Substitutions in a nanobody against an EexN family lipoprotein

The target is an EexN family lipoprotein from Enterobacterales: MKKTIIISLAVFCGLLAGCDDKIHDVSYYKEHHEEAQKVSDKCKAGEITNDNCKNANEALYDLKRKEIMSQMLGRSNK

The starting nanobody, numbered sequentially along the chain, is: QLQLVETGGGLVKPGGSLRLSCVVSGFISSDDDLAWVRQAPGKELEWVSSIEGIDGRIYYEDSVKGRFTISTDNAKNTLYLQMSSLKPEDTAVYYCARMLFTGPGELHIHWGQGTQVTVSS

Predicted structure:
């Protein structure tokens, strides 16, 4: 029982914002779109509050902008 | 049926101001991003400004920063672009665009027919 509780607490601690100390730059998130989206979602939930939030959101915005431009250049309006 | 209608373009002297409007049929969802894109004669499309639906974050292309202001009025389903200190280089057809999420992994972009802005002496 205590081992199971300790393992659960360690996993739970790993999910807390204070346990995520790696900062990825915008270039990283532009190459890792799914991770950028997960980080952005966690930032909105208040689970992440570090510079990953800014960097992930900037990368996601750049993708949205490029997609708008690509569709307008290559496709008729639906 | 989703439609976007841009209005407010016209002829204006350098240094002048115009306000563009884009009425979106239906409603502006908090999840939908809205943008202004322009195309000068014989040139490629250029992104101008956007506003994110969820976070309300606003972005501007560098050449318009400080001169143009994007905003929304959700009660009227309208996106605006207030343009000030207009330059001949701002002459273009201006389109509003809406990013619409219809499901997981489904992203649709719609844009209007555009409104002409001409900045000339």
């Amino acid at each position: 029982m205590k081992k199971t509780i300790i393992i659960s607490l360690a996993v739970f601690c790993g999910l807390l914002a204070g346990c995520d100390d790696k900062i990825h730059d915008v270039s990283y998130y532009k190459e890792h779109h799914e991770e950028a989206q997960k980080v952005s979602d966690k930032c909105k939930a208040g689970e992440i509050t570090n510079d990953n939030c800014k960097n992930a959101n900037e990368a996601l915005y750049d993708l949205k902008r490029k997609e708008i431009m690509s569709q307008m250049l290559g496709r008729s309006n639906k | 049926q989703l439609q976007l209608v841009e209005t407010g373009g016209g002829l204006v002297k350098p240094g002048g101001s115009l306000r563009l409007s884009c009425v979106v049929s239906g409603f502006i969802s908090s999840d939908d991003d809205l943008a202004w894109v322009r195309q000068a004669p014989g040139k490629e499309l250029e992104w101008v400004s956007s506003i994110e639906g969820i976070d309300g974050r606003i972005y501007y292309e560098d050449s318009v920063k400080g001169r143009f202001t994007i905003s929304t009025d959700n009660a009227k389903n309208t996106l605006y672009l207030q343009m000030s200190s207009l330059k001949p280089e701002d002459t273009a057809v201006y389109y509003c665009a809406r990013m619409l999420f219809t499901g997981p992994g489904e992203l649709h972009i719609h844009w209007g027919q555009g409104t002409q802005v001409t900045v000339s002496s």

All structures and outcomes here come from computed predictions, with no affinity actually measured.

Step 1 makes E52A+Y59W in the nanobody's CDR2, and predicted binding is weaker than for the starting design, our initial reference. One substitution removes a negative charge and the other enlarges an aromatic ring. Neither design docks convincingly, so contacts cannot explain the difference.

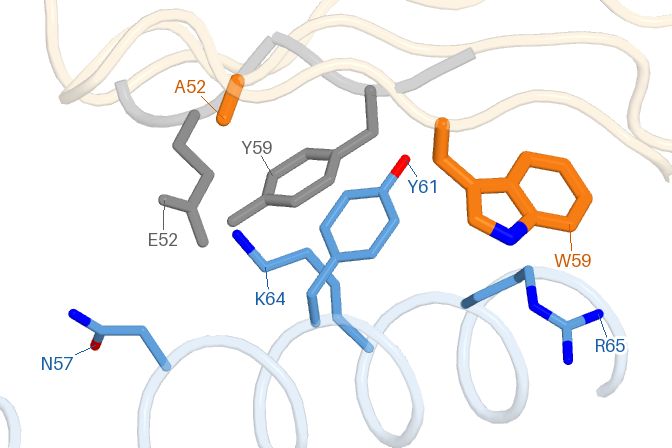
Binder Y59W and E52A with target N57, Y61, K64 and R65; old side chains are gray, new ones orange and target residues blue. Dashes in these pictures mark polar contacts in a single prediction; the discussion ignores those that don't recur across predictions.

Step 2, D33E+Y59E, scores below the reference. It lengthens an acidic side chain in CDR1 and trades the CDR2 tyrosine for another acid, and the binding mode remains uncertain.

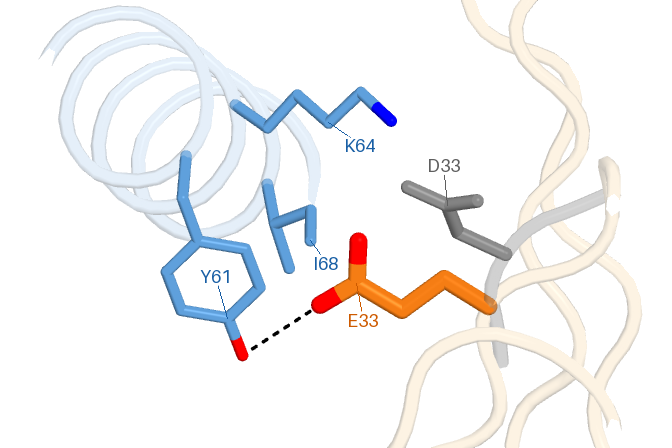
Binder D33E with target Y61, K64 and I68.

Step 3 tries E52H+Y59R, and predicted affinity decreases. This moves CDR2 toward positive charge, the opposite direction from step 2, but it yields no trustworthy complex either.

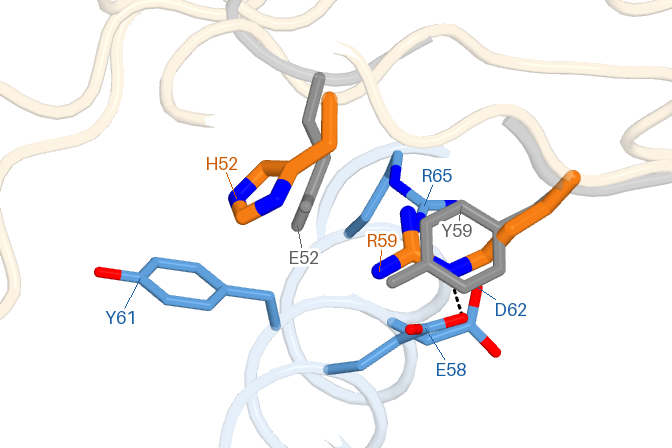
Binder Y59R and E52H with target E58, Y61, D62 and R65, the old binder overlaid on the new pose.

Step 4 turns to CDR3 with M99F+L107A, and predicted binding is reduced. A flexible methionine becomes aromatic while a leucine shrinks to a methyl group. There are no reliable contacts to compare, and the pair does not separate the two effects.

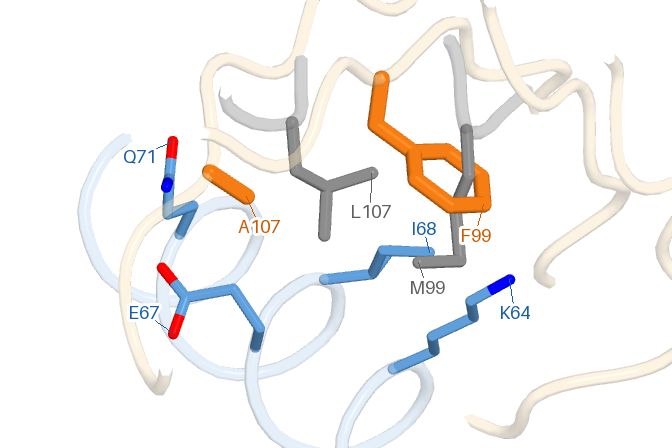
Binder L107A and M99F with target K64, E67, I68 and Q71.

Step 5, E52Q+D55S, gives weaker predicted binding. Two CDR2 acids become neutral polar residues, without settling where the nanobody sits.

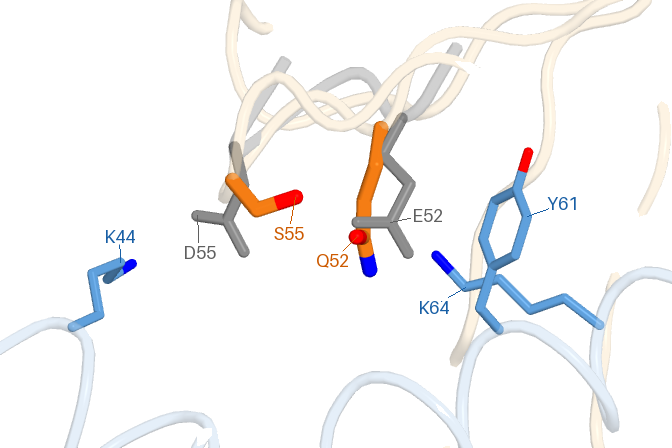
Binder E52Q and D55S with target K44, Y61 and K64.

Step 6 makes Y59M+L107I and scores below the reference. Both new side chains are hydrophobic, but a ring is lost and a branch point moves. Docking is still too uncertain to interpret, and the starting design remains the reference.

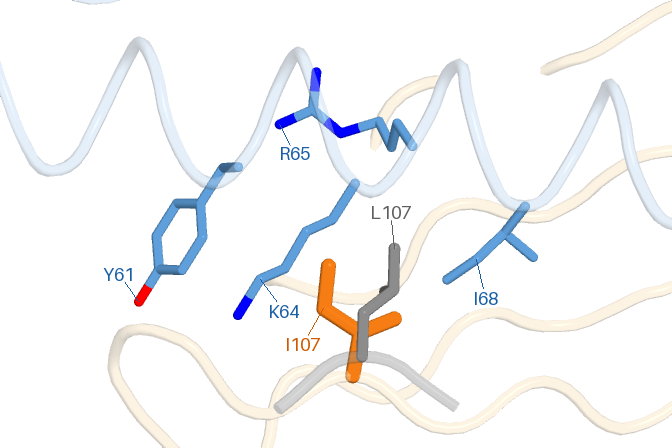
Binder L107I with target Y61, K64, R65 and I68, the old binder overlaid on the new pose.

Step 7 combines I58T+M99F, and predicted binding is stronger. A credible complex now emerges, in which binder F99 rests against target I68 and M72, while binder T58 makes no consistent contact. A phenyl ring suits these nonpolar side chains, which lie about a helical turn apart. That is a plausible source of the gain, but M99F is not tested alone and was also part of the unsuccessful pair in step 4. Both substitutions enter the reference.

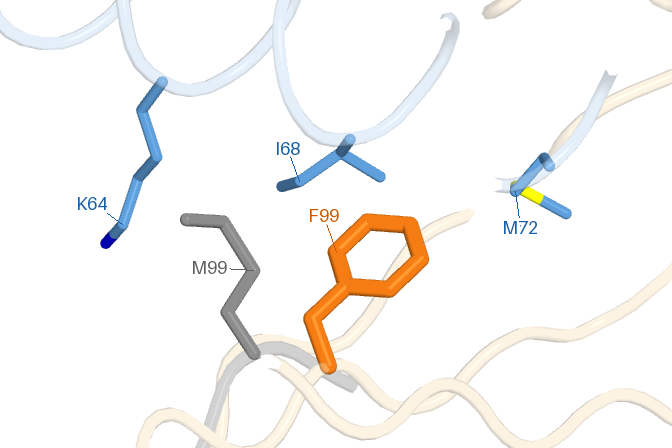
Binder M99F with target K64, I68 and M72.

Step 8 is L107H alone, and predicted affinity decreases. In the reference, binder L107 lies against target I68 and Q71; with histidine, the nanobody can no longer be placed reliably. A flat, polar ring probably covers the target isoleucine less well than leucine does.

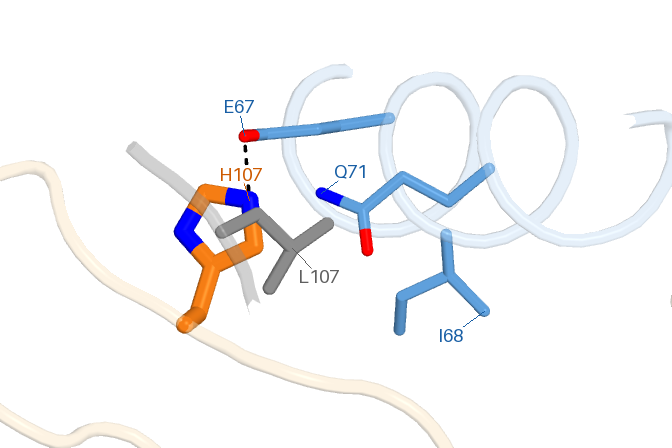
Binder L107H with target E67, I68 and Q71.

Step 9, Y59Q+L107T, makes predicted binding much weaker. Binder Y59 had been touching target Y61, and binder L107 target I68 and Q71. The variant has no dependable binding mode, perhaps because smaller polar side chains weaken two separate areas of packing at once.

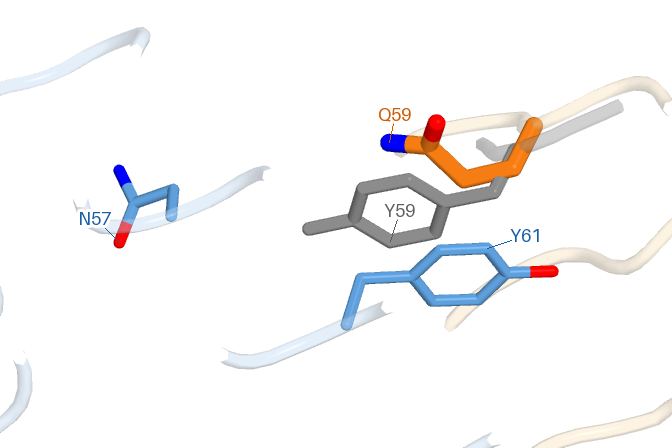
Binder Y59Q with target N57 and Y61.

Step 10 introduces G53L+E106R, and predicted binding is improved. Neither binder position, 53 in CDR2 or 106 in CDR3, holds a steady contact before or after, so the contacts do not explain the gain. Replacing glycine restricts the backbone and replacing glutamate with arginine reverses a charge, either of which might act indirectly. The pair is carried forward.

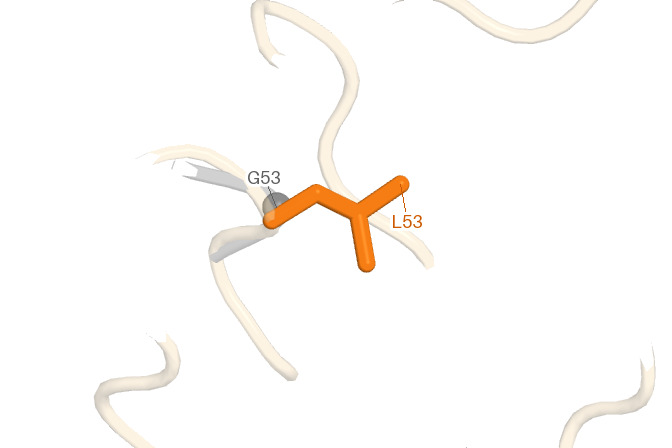
Binder G53L, the old binder overlaid on the new pose, with no target residue near enough to draw.

Step 11 tries Y59N+F101Y and scores far below the reference. Asparagine removes the binder ring that meets target Y61. In CDR3, tyrosine adds a hydroxyl to binder F101, which sits against target K64 and I68, where a polar group may be costly to bury. The variant's placement is uncertain, and either substitution could be responsible.

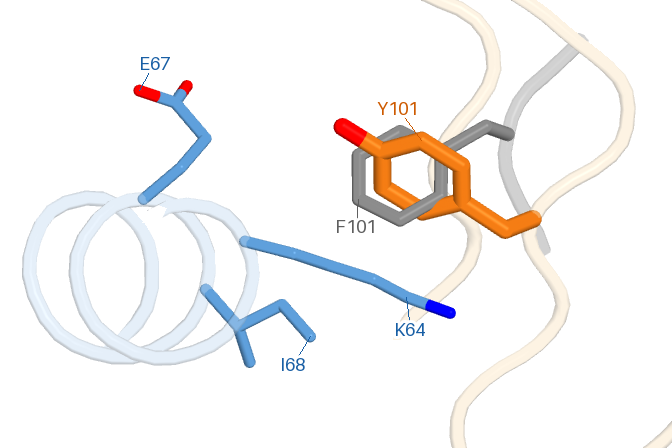
Binder F101Y with target K64, E67 and I68.

With E52D+Y59H in step 12, predicted affinity decreases sharply. In the reference, binder E52 and Y59 both touch target Y61, and E52 also forms a salt bridge with target K64. Aspartate keeps the charge and histidine keeps a ring, yet no convincing complex forms. Reach and size may therefore matter here as well as chemical class.

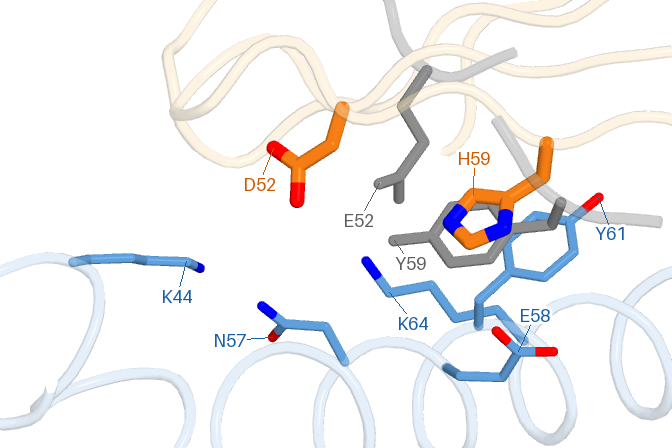
Binder Y59H and E52D with target K44, N57, E58, Y61 and K64.

Step 13 applies L107H to the current reference, and predicted binding is reduced. This time the model shows a shifted pose, with binder H107 against target E67 instead of I68 and Q71. Binder F99 trades target M72 for K64, and binder V37 picks up target M69. Meanwhile binder E52 loses its packing against target Y61, and binder K65 loses its salt bridge to target E58. The inference is that this leucine helps hold the whole interface in register.

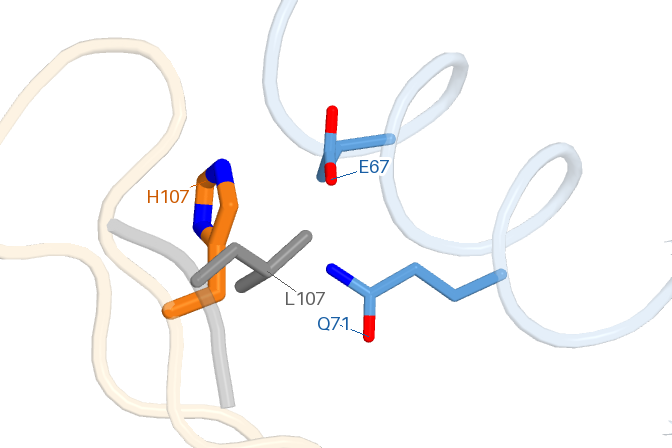
Binder L107H with target E67 and Q71, the old binder overlaid on the new pose.

Step 14 makes I54D+R57N in CDR2, and predicted affinity increases. Binder position 54 has no lasting contact in either form, and binder position 57 only grazes target N57 before and after. A more negative loop might suit a target surface carrying K64 and R65, but no direct contact accounts for the result. This variant becomes the reference.

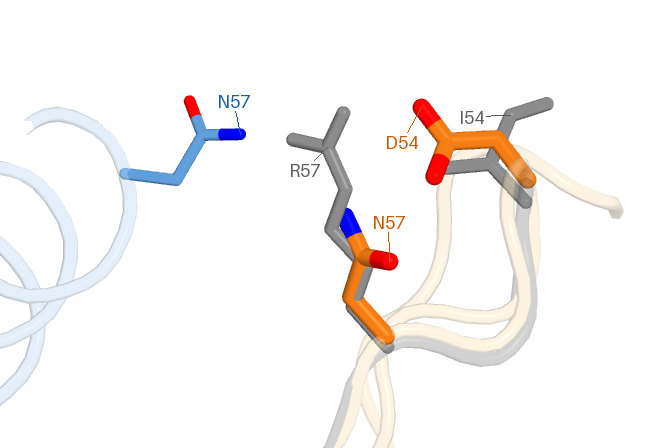
Binder R57N and I54D with target N57.

Step 15, S50V+L107Q, leaves predicted binding greatly reduced. Binder S50 in CDR2 had both touched and hydrogen-bonded to target Y61, and valine has no hydroxyl to keep that bond. Glutamine puts a polar amide where binder L107 met target I68 and Q71. Both changes plausibly hurt, though the variant docks too uncertainly to show how.

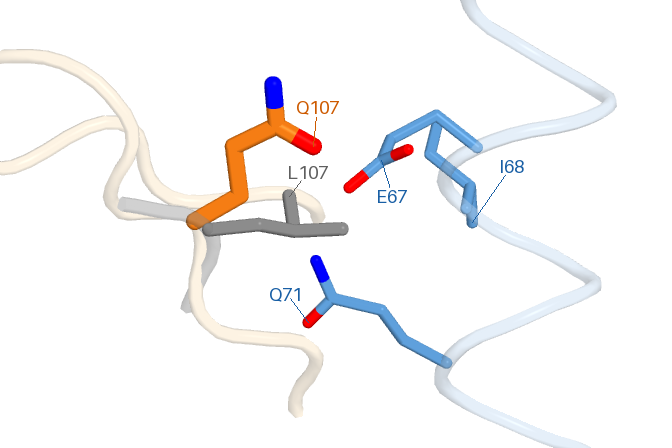
Binder L107Q with target E67, I68 and Q71, the variant overlaid on the earlier design's pose.

Step 16 pairs Y59D+F99M, and predicted binding is much weaker. In the reference, binder Y59 spans target N57, E58 and Y61, while binder F99 covers target I68 and M72. Both rings go, and no reliable pose remains. Lost packing is a likely cause, and the aspartate might also be repelled by target E58.

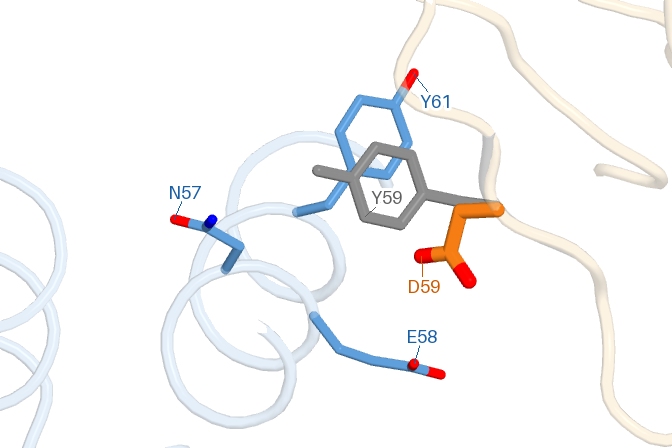
Binder Y59D with target N57, E58 and Y61, the variant overlaid on the earlier design's pose.

Step 17 is P104G alone, in CDR3, and it scores above the reference. Neither proline nor glycine consistently touches the target, but elsewhere binder D33 gains a hydrogen bond to target Y61. Releasing proline's backbone constraint may let the loops settle more comfortably against the helix. The glycine is kept.

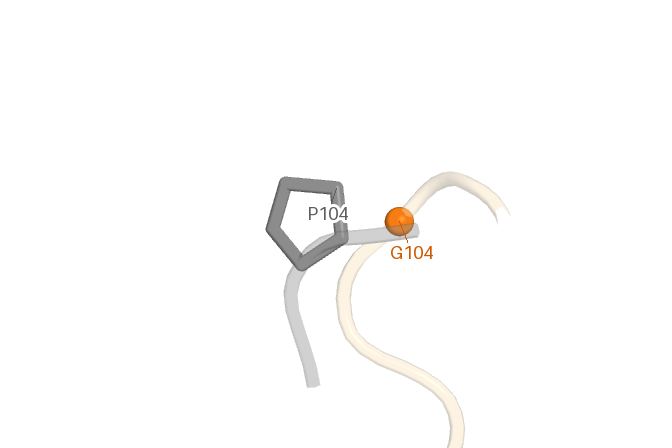
Binder P104G, the old binder overlaid on the new pose, with no target residue near enough to draw.

Step 18 tries F101Y+L107A, and predicted binding is weaker. Binder F101 had touched target K64, E67 and I68, and tyrosine keeps only K64 and I68. Binder A107 gives up the leucine's packing against target I68 and Q71, making a backbone hydrogen bond to Q71 instead, and binder I109 now reaches Q71 too. The new contacts apparently do not repay the lost packing.

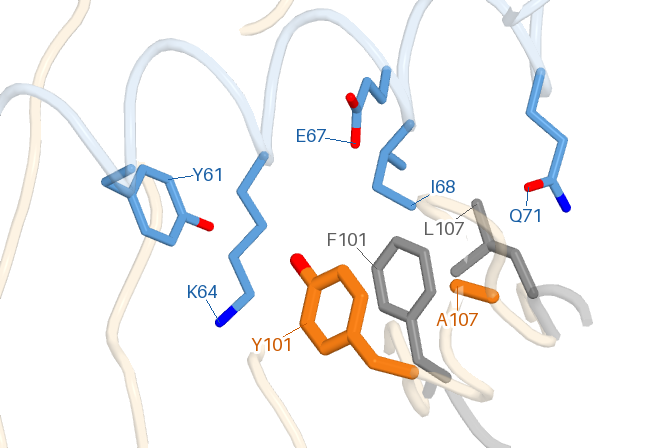
Binder F101Y and L107A with target Y61, K64, E67, I68 and Q71.

Step 19 makes L100Q+G104P, and predicted affinity decreases steeply. Neither CDR3 position has a stable target contact before or after, yet binder L45 loses target M69 and binder F101 loses target E67. This suggests an indirect effect through loop shape. Restoring proline undoes step 17, though the polar glutamine may contribute as well.

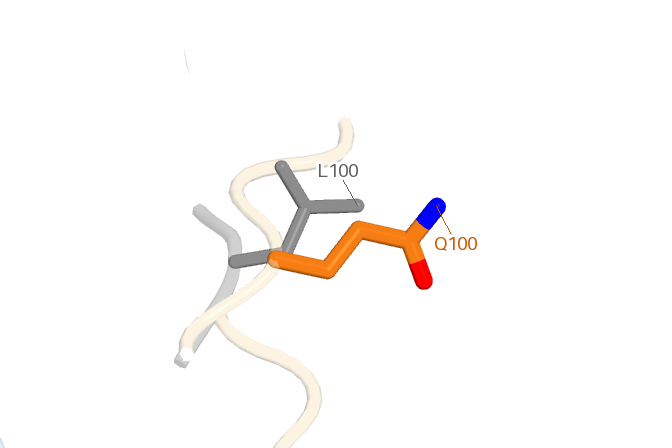
Binder L100Q, with no target residue near enough to draw.

The best design is the reference from step 17, carrying G53L+I54D+R57N+I58T+M99F+P104G+E106R. Its predicted binding is much stronger than that of the starting design, with moderate confidence in the modelled interface. Its sequence is: QLQLVETGGGLVKPGGSLRLSCVVSGFISSDDDLAWVRQAPGKELEWVSSIELDDGNTYYEDSVKGRFTISTDNAKNTLYLQMSSLKPEDTAVYYCARFLFTGGGRLHIHWGQGTQVTVSS

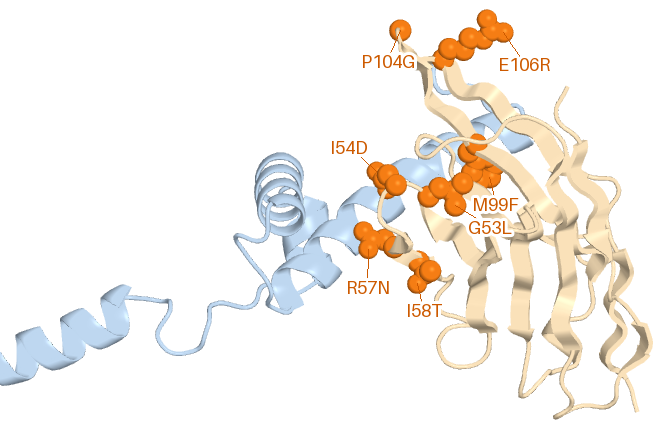
The whole final complex, with the target pale blue, the binder pale orange and side chains that differ from the start as orange spheres.

The predictions favor a binder that covers two neighboring patches on the target's helical surface. Around target Y61 and K64, they favor a mix of polar and aromatic side chains. Binder D33 and E52 form salt bridges with target K64, binder D33 and the small S50 hydrogen-bond to target Y61, and binder Y59 lies across target N57, E58 and Y61.

Around target I68, M69 and M72, they favor hydrophobic side chains: phenylalanine at binder positions 99 and 101 and leucine at 107, supported by I109 and the framework residues L45, W47 and W111. Salt bridges from binder E44 to target R75 and from binder K65 to target E58 flank the site. These supporting residues are never varied, so their roles rest on the model alone.

The predictions argue against replacing binder L107, most directly with histidine. Every variant that changes binder E52, Y59 or F101 also scores lower, even with a similar residue, though always alongside a second substitution. They favor keeping those contacts and looking for gains at loop positions that scarcely meet the target, with glycine at binder position 104 the clearest example.